# Reshaping a minibinder against a CYTH domain-containing protein

The target was a CYTH domain-containing protein from Verrucomicrobiales.

Target sequence: MPSSLPPLQLRFFCEEPFKGFARIEGIATIEETGVTFEYAMTGSVGTTPKGSVRKHLSFDDIASIELRKHWLSASRFRFRAKSLKAIDSYPTTDPSVFEIEVAQESRTDKPAFAQALRAAFERHLASSSASIMS

Starting minibinder: MIKIKILKREKYKDHIEYILQVDNKLVEIGFYGEDGDIEIYQNIDSKQEILDDEEDEEVLKFLLKQAKKEGWLNFLQ

In silico complex, binder last:
Amino acid sequence: MPSSLPPLQLRFFCEEPFKGFARIEGIATIEETGVTFEYAMTGSVGTTPKGSVRKHLSFDDIASIELRKHWLSASRFRFRAKSLKAIDSYPTTDPSVFEIEVAQESRTDKPAFAQALRAAFERHLASSSASIMS
Amino acid sequence: MIKIKILKREKYKDHIEYILQVDNKLVEIGFYGEDGDIEIYQNIDSKQEILDDEEDEEVLKFLLKQAKKEGWLNFLQ
Repeated sequence: MPSSLPPLQLRFFCEEPFKGFARIEGIATIEETGVTFEYAMTGSVGTTPKGSVRKHLSFDDIASIELRKHWLSASRFRFRAKSLKAIDSYPTTDPSVFEIEVAQESRTDKPAFAQALRAAFERHLASSSASIMS
Repeated sequence: MIKIKILKREKYKDHIEYILQVDNKLVEIGFYGEDGDIEIYQNIDSKQEILDDEEDEEVLKFLLKQAKKEGWLNFLQ
């Protein structure tokens, strides 16, 4: 019997909110309740090093999830929040959307991560419906 | 060889939405051109099949060829 399965993870970066002057790099982890992002700023010269940041975006706060695929640039997962407050501390260009860019080393993991993300979101929605009927 | 067939196409002001058959997969794809790049998107919280990287690349090539032929993405050289 398997004792556990590892959670699916994706290495990501965010560069666009920083307009090329810096970027964050991190790991997105799919959890039962949502997605956890652990990341740190990289590439800045002359700044005090900062420790990693951990953010959790609950599926209850997600209105939609898109996978955007590009010819010339990295694919992106866009998490549209139900409220601006849910992501007001996240690095965003659109205040209602947190977008992560798929890192090169996670490119081949992208389809499995997307399927796992859908499955987790669907389980969450089904769980919400079941609680109403109990 | 990946085979792509357009089942439905609906033009909007800033993008085109397709229903495509990609080999044995049925997918709904938005197609959008911006600043010298092209983009396709899928809502992954829907029931649609998720394309792998090879399928994505072939769909992008196919739709780019269609858009150039129809002339509405002229900034794509």

All structures and effects described here came from computation, and none was measured in an experiment.

## The binder's fourth strand and its neighbors

Round 1 made Q42L, I44W and I50D in the starting design, and the variant was predicted to bind more weakly. Binder I44, in the loop after strand 4, had nestled among target I65, F77, A114 and L117, while binder I50 lay against a target helix. Crowding the first site or charging the second may have hurt, but the variant could not be placed reliably. The starting design remained the template, the best design so far and the basis of the next round.

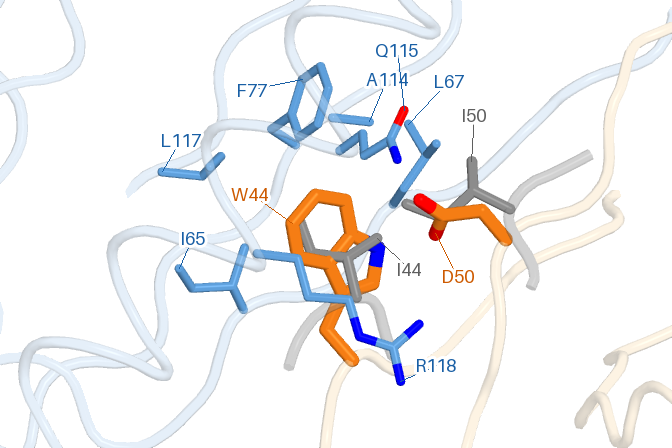
I44W and I50D near target I65, F77, A114 and R118, with old side chains gray, new ones orange and target residues blue. Here and below, any dashes link polar atoms that lie close in one sampled model; the description keeps to bonds found in a majority of the models.

In round 2, N43M, I50M and D52E left the ranking about the same and were not kept. Binder N43 and D52 had only grazed the target, whereas I50 rested on target A114, Q115 and R118. Methionine preserved that position's hydrophobic character, though the new contacts were too uncertain to interpret.

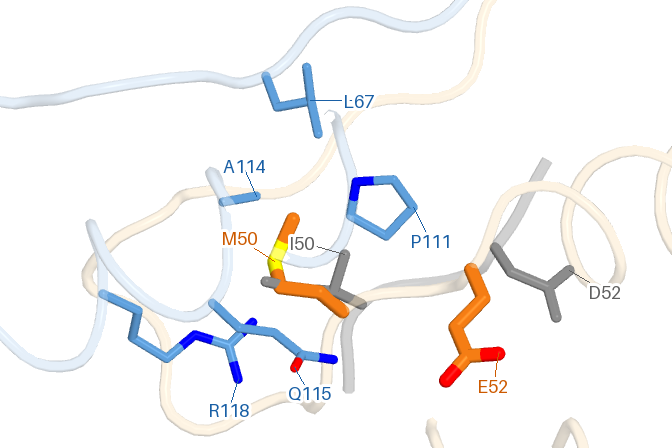
I50M and D52E beside target P111, A114, Q115 and R118.

Round 3 combined Y41D, Q48D and L60T, with no clear change in predicted binding. On strand 4, binder D41 gained a salt bridge to target R68 but sat near the like charge of target E66, so the effects may have cancelled. Binder D48 retained a backbone hydrogen bond to target R118, and T60 touched target W71 but no longer H70. The template stayed.

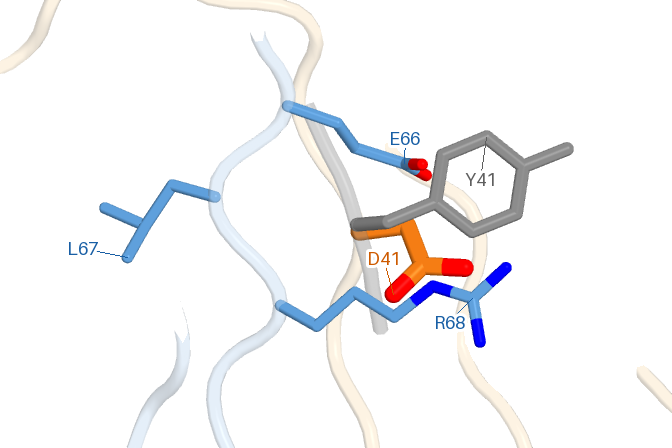
Y41D opposite target E66, L67 and R68.

D45E, D53P and D56F, in round 4, were predicted to destabilize the complex. On the binder's first helix, D53 and D56 had formed salt bridges with target K110, and D56 also with target K69. No dependable binding mode emerged, but neither proline nor phenylalanine could have supplied that negative charge.

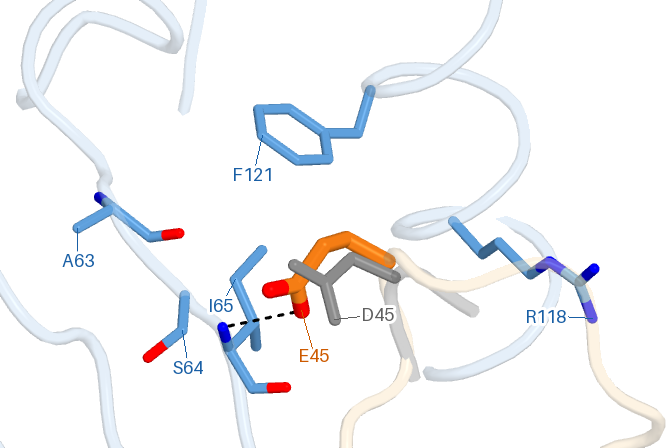
D45E near target S64, I65, R118 and F121.

Round 5 brought Q42M, I44E and E49W, and the design ranked lower. Binder Q42 had hydrogen-bonded to target K69, while E49 had no lasting partner. The variant's placement was uncertain, though a charge at binder position 44, facing a hydrophobic patch, was a plausible liability.

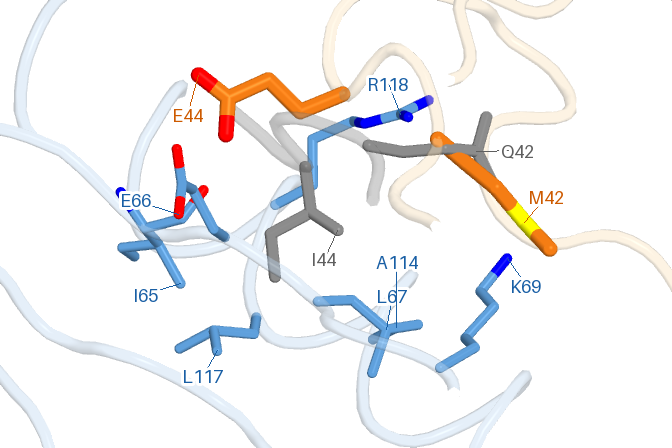
I44E and Q42M, overlaid on the earlier design's pose, near target I65, L67, K69 and L117.

With I44K, D45V and E49Q, the round 6 variant was predicted to bind worse. It too lacked a trustworthy arrangement on the target. Either charge at binder position 44 had now accompanied a decline, consistent with the cost of stripping water from a charged group, although neither substitution was tested alone.

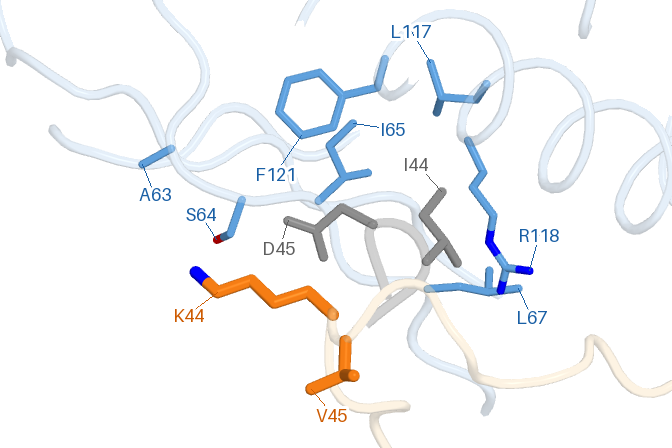
I44K and D45V, overlaid on the earlier design's pose, near target S64, I65, L117 and F121.

Round 7 tried I44M, L51N and L60A, which were expected to reduce affinity. Methionine is hydrophobic but more flexible than isoleucine, and alanine offered little to replace binder L60 against target H70 and W71. Without a reliable model of the complex, these remained possible explanations only.

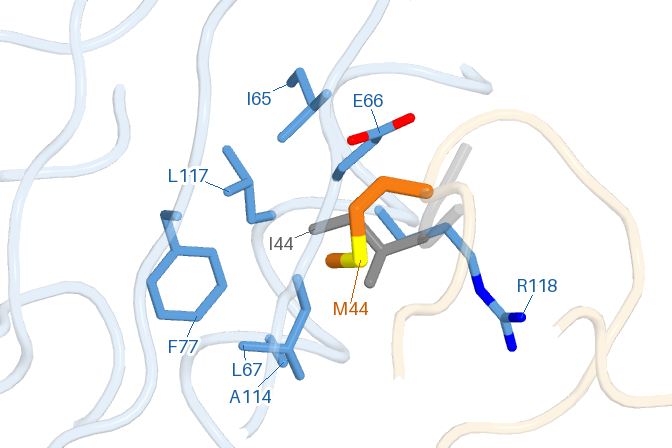
I44M among target I65, L67, F77, A114 and L117.

## Around target W71 and F121

Round 8 introduced I38P, D45L and E57D, and the design was predicted to bind much more tightly. In the loop after strand 4, binder L45 kept the aspartate's contacts with target S64 and F121 and added I65, a largely nonpolar setting that should suit leucine. In the loop before that strand, binder P38 retained a backbone hydrogen bond with target W71 and now leaned against it too.

On the helix, binder E57 had only brushed target W71, whereas the shorter D57 formed a salt bridge with target K69. Binder Q42 and D56 gave up their polar links to that lysine. The gain could not be assigned to any one substitution, and all three entered the new template.

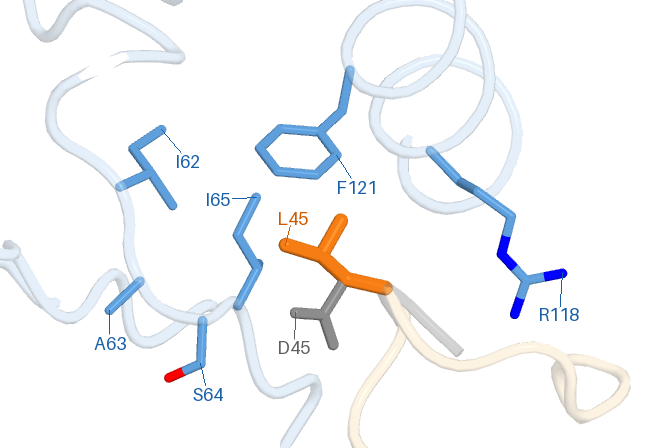
D45L beside target S64, I65, R118 and F121.

P38E, Y41V and L64F ranked about level with that template in round 9 and were set aside. Binder E38 hydrogen-bonded to target W71, F64 touched that tryptophan as leucine had, and V41 lay against target E66 and R68. Binder D37 lost its links to target W71 and L72, perhaps offset by a new salt bridge from binder D53 to target R107.

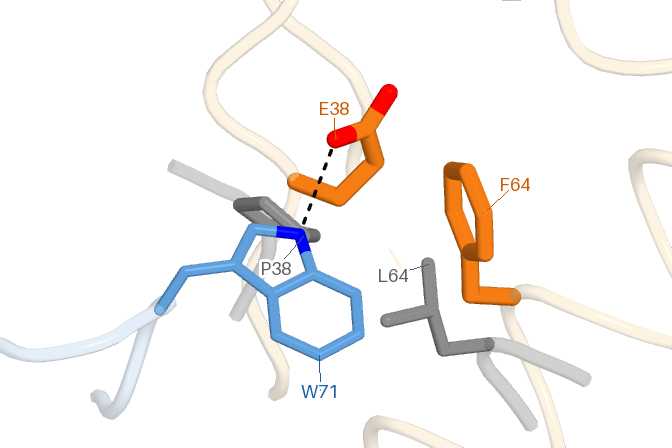
P38E and L64F around target W71.

Round 10 made Q48Y, L60I and L64A, together predicted to stabilize the complex. The local contacts did not explain why: binder Y48 kept the backbone hydrogen bond to target R118, I60 met target K69, H70 and W71 as before, and A64 lost touch with W71. Elsewhere, binder D53 reached target K69 and S75, and the backbone of binder L51 bonded to target K110, suggesting that the helix had settled differently. This design became the template.

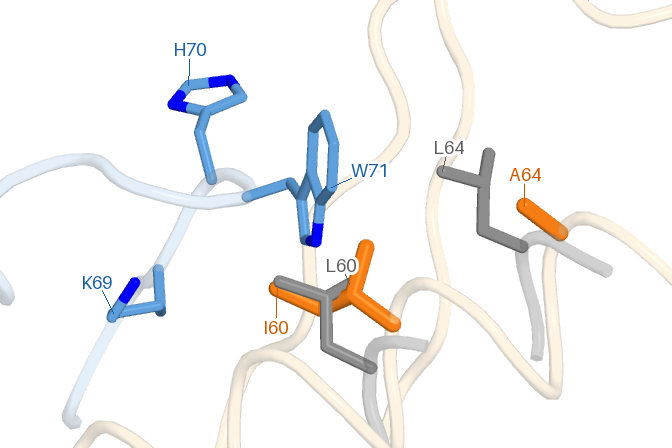
L60I and L64A near target K69, H70 and W71.

In round 11, Y41F, L45I and L51F gave a design that ranked far lower. Without its hydroxyl, binder residue 41 lost the hydrogen bond it made to target R68 in the template, along with its contact with R78. Binder I45 touched target R118 and F121 but left S64 and I65, and F51 lost the backbone bond to target K110. Even conservative swaps had disturbed separate parts of the interface.

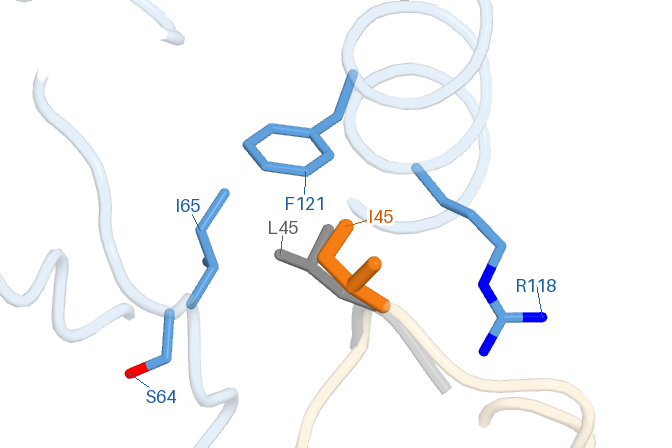
L45I next to target S64, I65, R118 and F121.

Round 12 paired L45I with S46T and I60L, and predicted binding was much weaker. Binder I45 again missed target S64 and I65, hinting that a side chain branching close to the backbone fitted poorly there. Binder T46 also lost the backbone hydrogen bond to target R118, and L60 reached only target W71, so the blame could be shared.

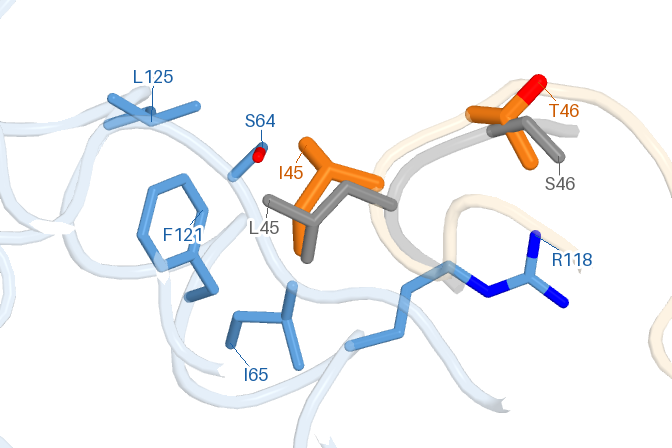
L45I and S46T near target S64, I65, R118 and F121.

## The target's strand edge and nearby lysines

I40L, D52E and K61P, in round 13, were expected to reduce affinity sharply. Binder L40 kept its backbone pairing with target K69, and E52 stayed peripheral. Binder P61 touched target W71, but proline lacks the amide hydrogen that a helix normally uses. Distortion there might explain why binder D53 left target K69 and S75, and why L51 switched its backbone bond from target K110 to K69.

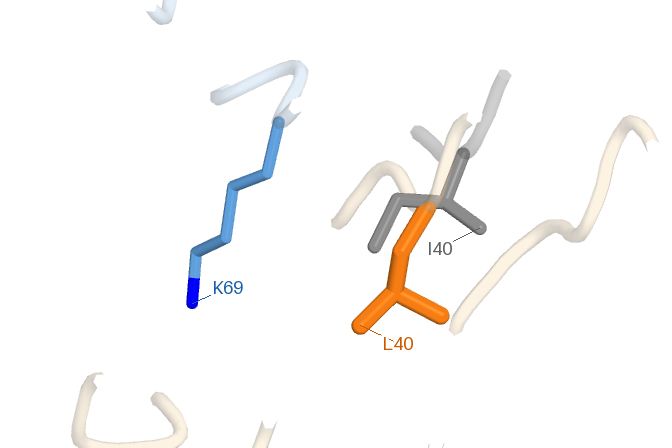
I40L alongside target K69.

Round 14 tested I40F, Y41F and D53E, which were predicted to destabilize the complex greatly. Binder E53 kept the salt bridge to target K110 but lost the aspartate's contacts with K69, R107 and S75, suggesting that length mattered as well as charge. On the binder's strand, F40 preserved the backbone pairing, while F41 again lacked the hydrogen bond to target R68.

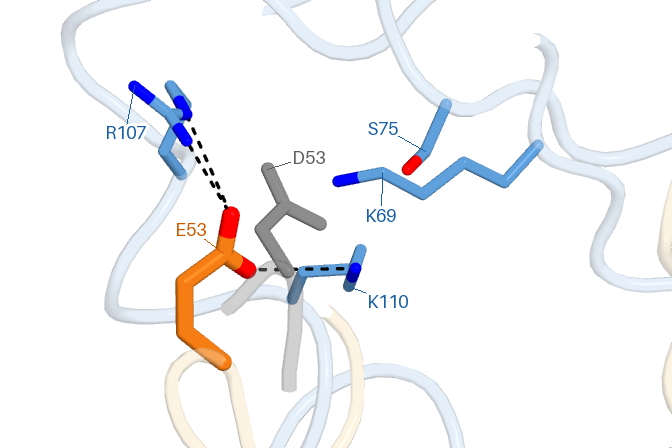
D53E among target K69, S75, R107 and K110.

The round 15 design carried I40M, S46W and K47D and ranked much lower. Binder M40 added contact with target K69, W46 kept the backbone bond to target R118, and D47 merely skimmed that arginine, as lysine had. These contacts did not account for the drop.

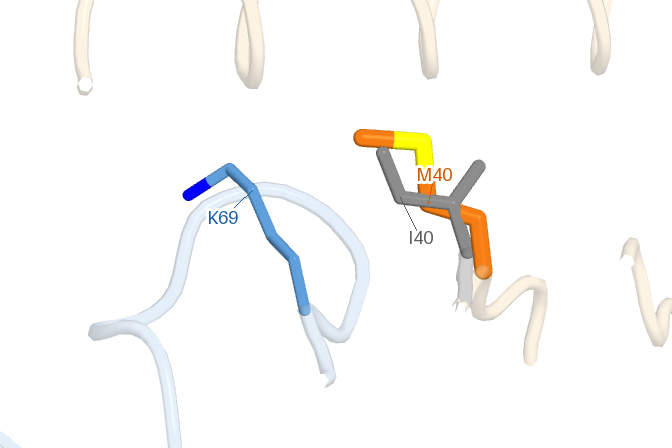
I40M beside target K69.

After Y41Q, I44M and D53Y in round 16, the binder was predicted to bind far worse. Its M44 stayed on the hydrophobic patch but traded target L117 for E66, and neighboring binder L45 slipped off target S64 and I65. Binder Y53 gave up the bonds to target K110 and S75, and Q41 the hydrogen bond to target R68. Both poorer fit and lost polar bonds probably contributed.

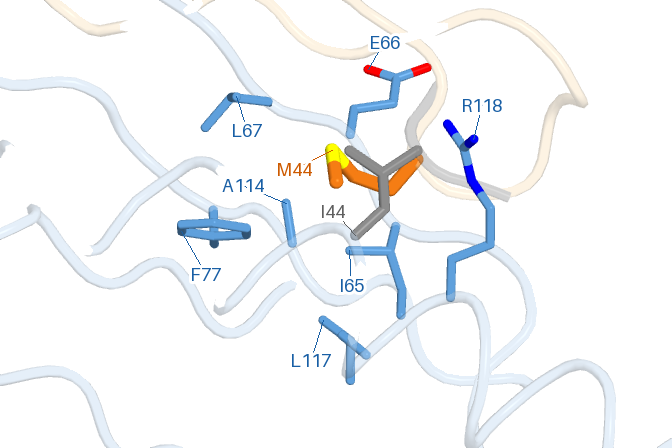
I44M surrounded by target I65, E66, L67, F77 and L117.

Round 17 combined Y41F, L51R and D57L, and a large loss of affinity was expected. Binder L57 still touched target W71 but could form neither the salt bridge to K69 nor the hydrogen bond to L72's backbone. Binder R51 moved its backbone bond from target K110 to K69. Once more, F41 lost the hydrogen bond to target R68 and the contact with R78.

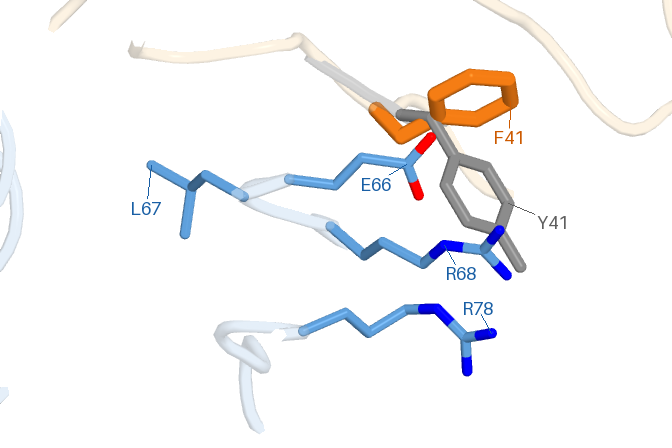
Y41F facing target E66, R68 and R78.

Y41D, Q42W and S46W sent the design far lower in the ranking in round 18. Binder D41 again paired with target R68 close to the repelling E66, and W42 added contact with target L67. Binder L45, however, lost target S64 and I65. Since Y41D had been tolerated in round 3, either the bulky tryptophans hurt or this template may have relied more on its tyrosine.

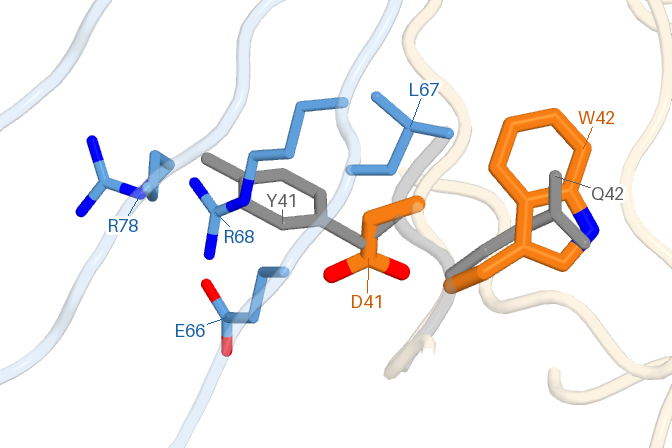
Y41D and Q42W across from target E66, L67, R68 and R78.

Round 19 made D52M, D56W and D57I, and the variant was predicted to bind much more weakly. Binder M52 settled against target P111, and W56 against target L67 and K69. But W56 lost the salt bridge to target K110, and I57 had no stable contact at all. Added nonpolar surface apparently could not replace the aspartates beside these lysines.

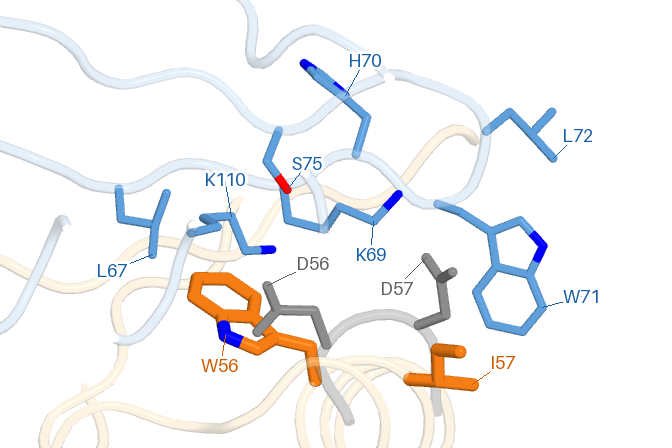
D56W and D57I near target L67, K69, W71, L72 and K110.

## The interface as a whole

The best design was the template from round 10, which ranked far higher than the start. It carried I38P, D45L and E57D, followed by Q48Y, L60I and L64A.

Final sequence: MIKIKILKREKYKDHIEYILQVDNKLVEIGFYGEDGDPEIYQNILSKYEILDDEEDDEVIKFLAKQAKKEGWLNFLQ

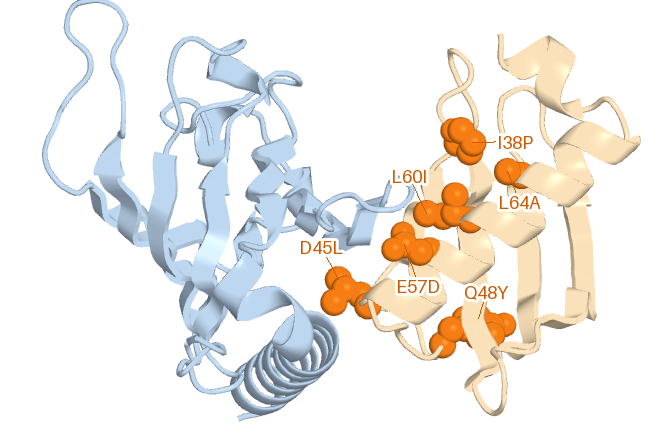
The final complex, with the target pale blue, the binder pale orange and side chains that differ from the start as orange spheres.

Because substitutions came in groups, preferences at single positions were inferences. The predictions favored a binder that paired its backbone at positions 40, 42 and 44 with target K69, L67 and I65. Along that strand, binder E39 supplied a salt bridge to target R68 and Y41 a hydrogen bond, although earlier templates had tolerated other residues at 41.

In the following loop, they favored hydrophobic side chains of particular shapes: isoleucine at 44 against target I65, L67, F77, A114 and L117, leucine at 45 against target S64, I65 and F121, and a nonpolar residue at 50 on the target helix. The loop's backbone held target R118 and K110. On the binder's helix, they favored short acidic side chains at 53, 56 and 57 around target K69 and K110, with isoleucine at 60 beside target H70 and W71.

The predictions argued against charge, bulk or methionine at binder position 44, isoleucine at 45, phenylalanine at 41, proline in the helix, and longer or uncharged replacements for the helix's aspartates. Every variant that replaced binder I40 or S46 also ranked far lower, for less clear reasons, so the computed evidence favored leaving both alone.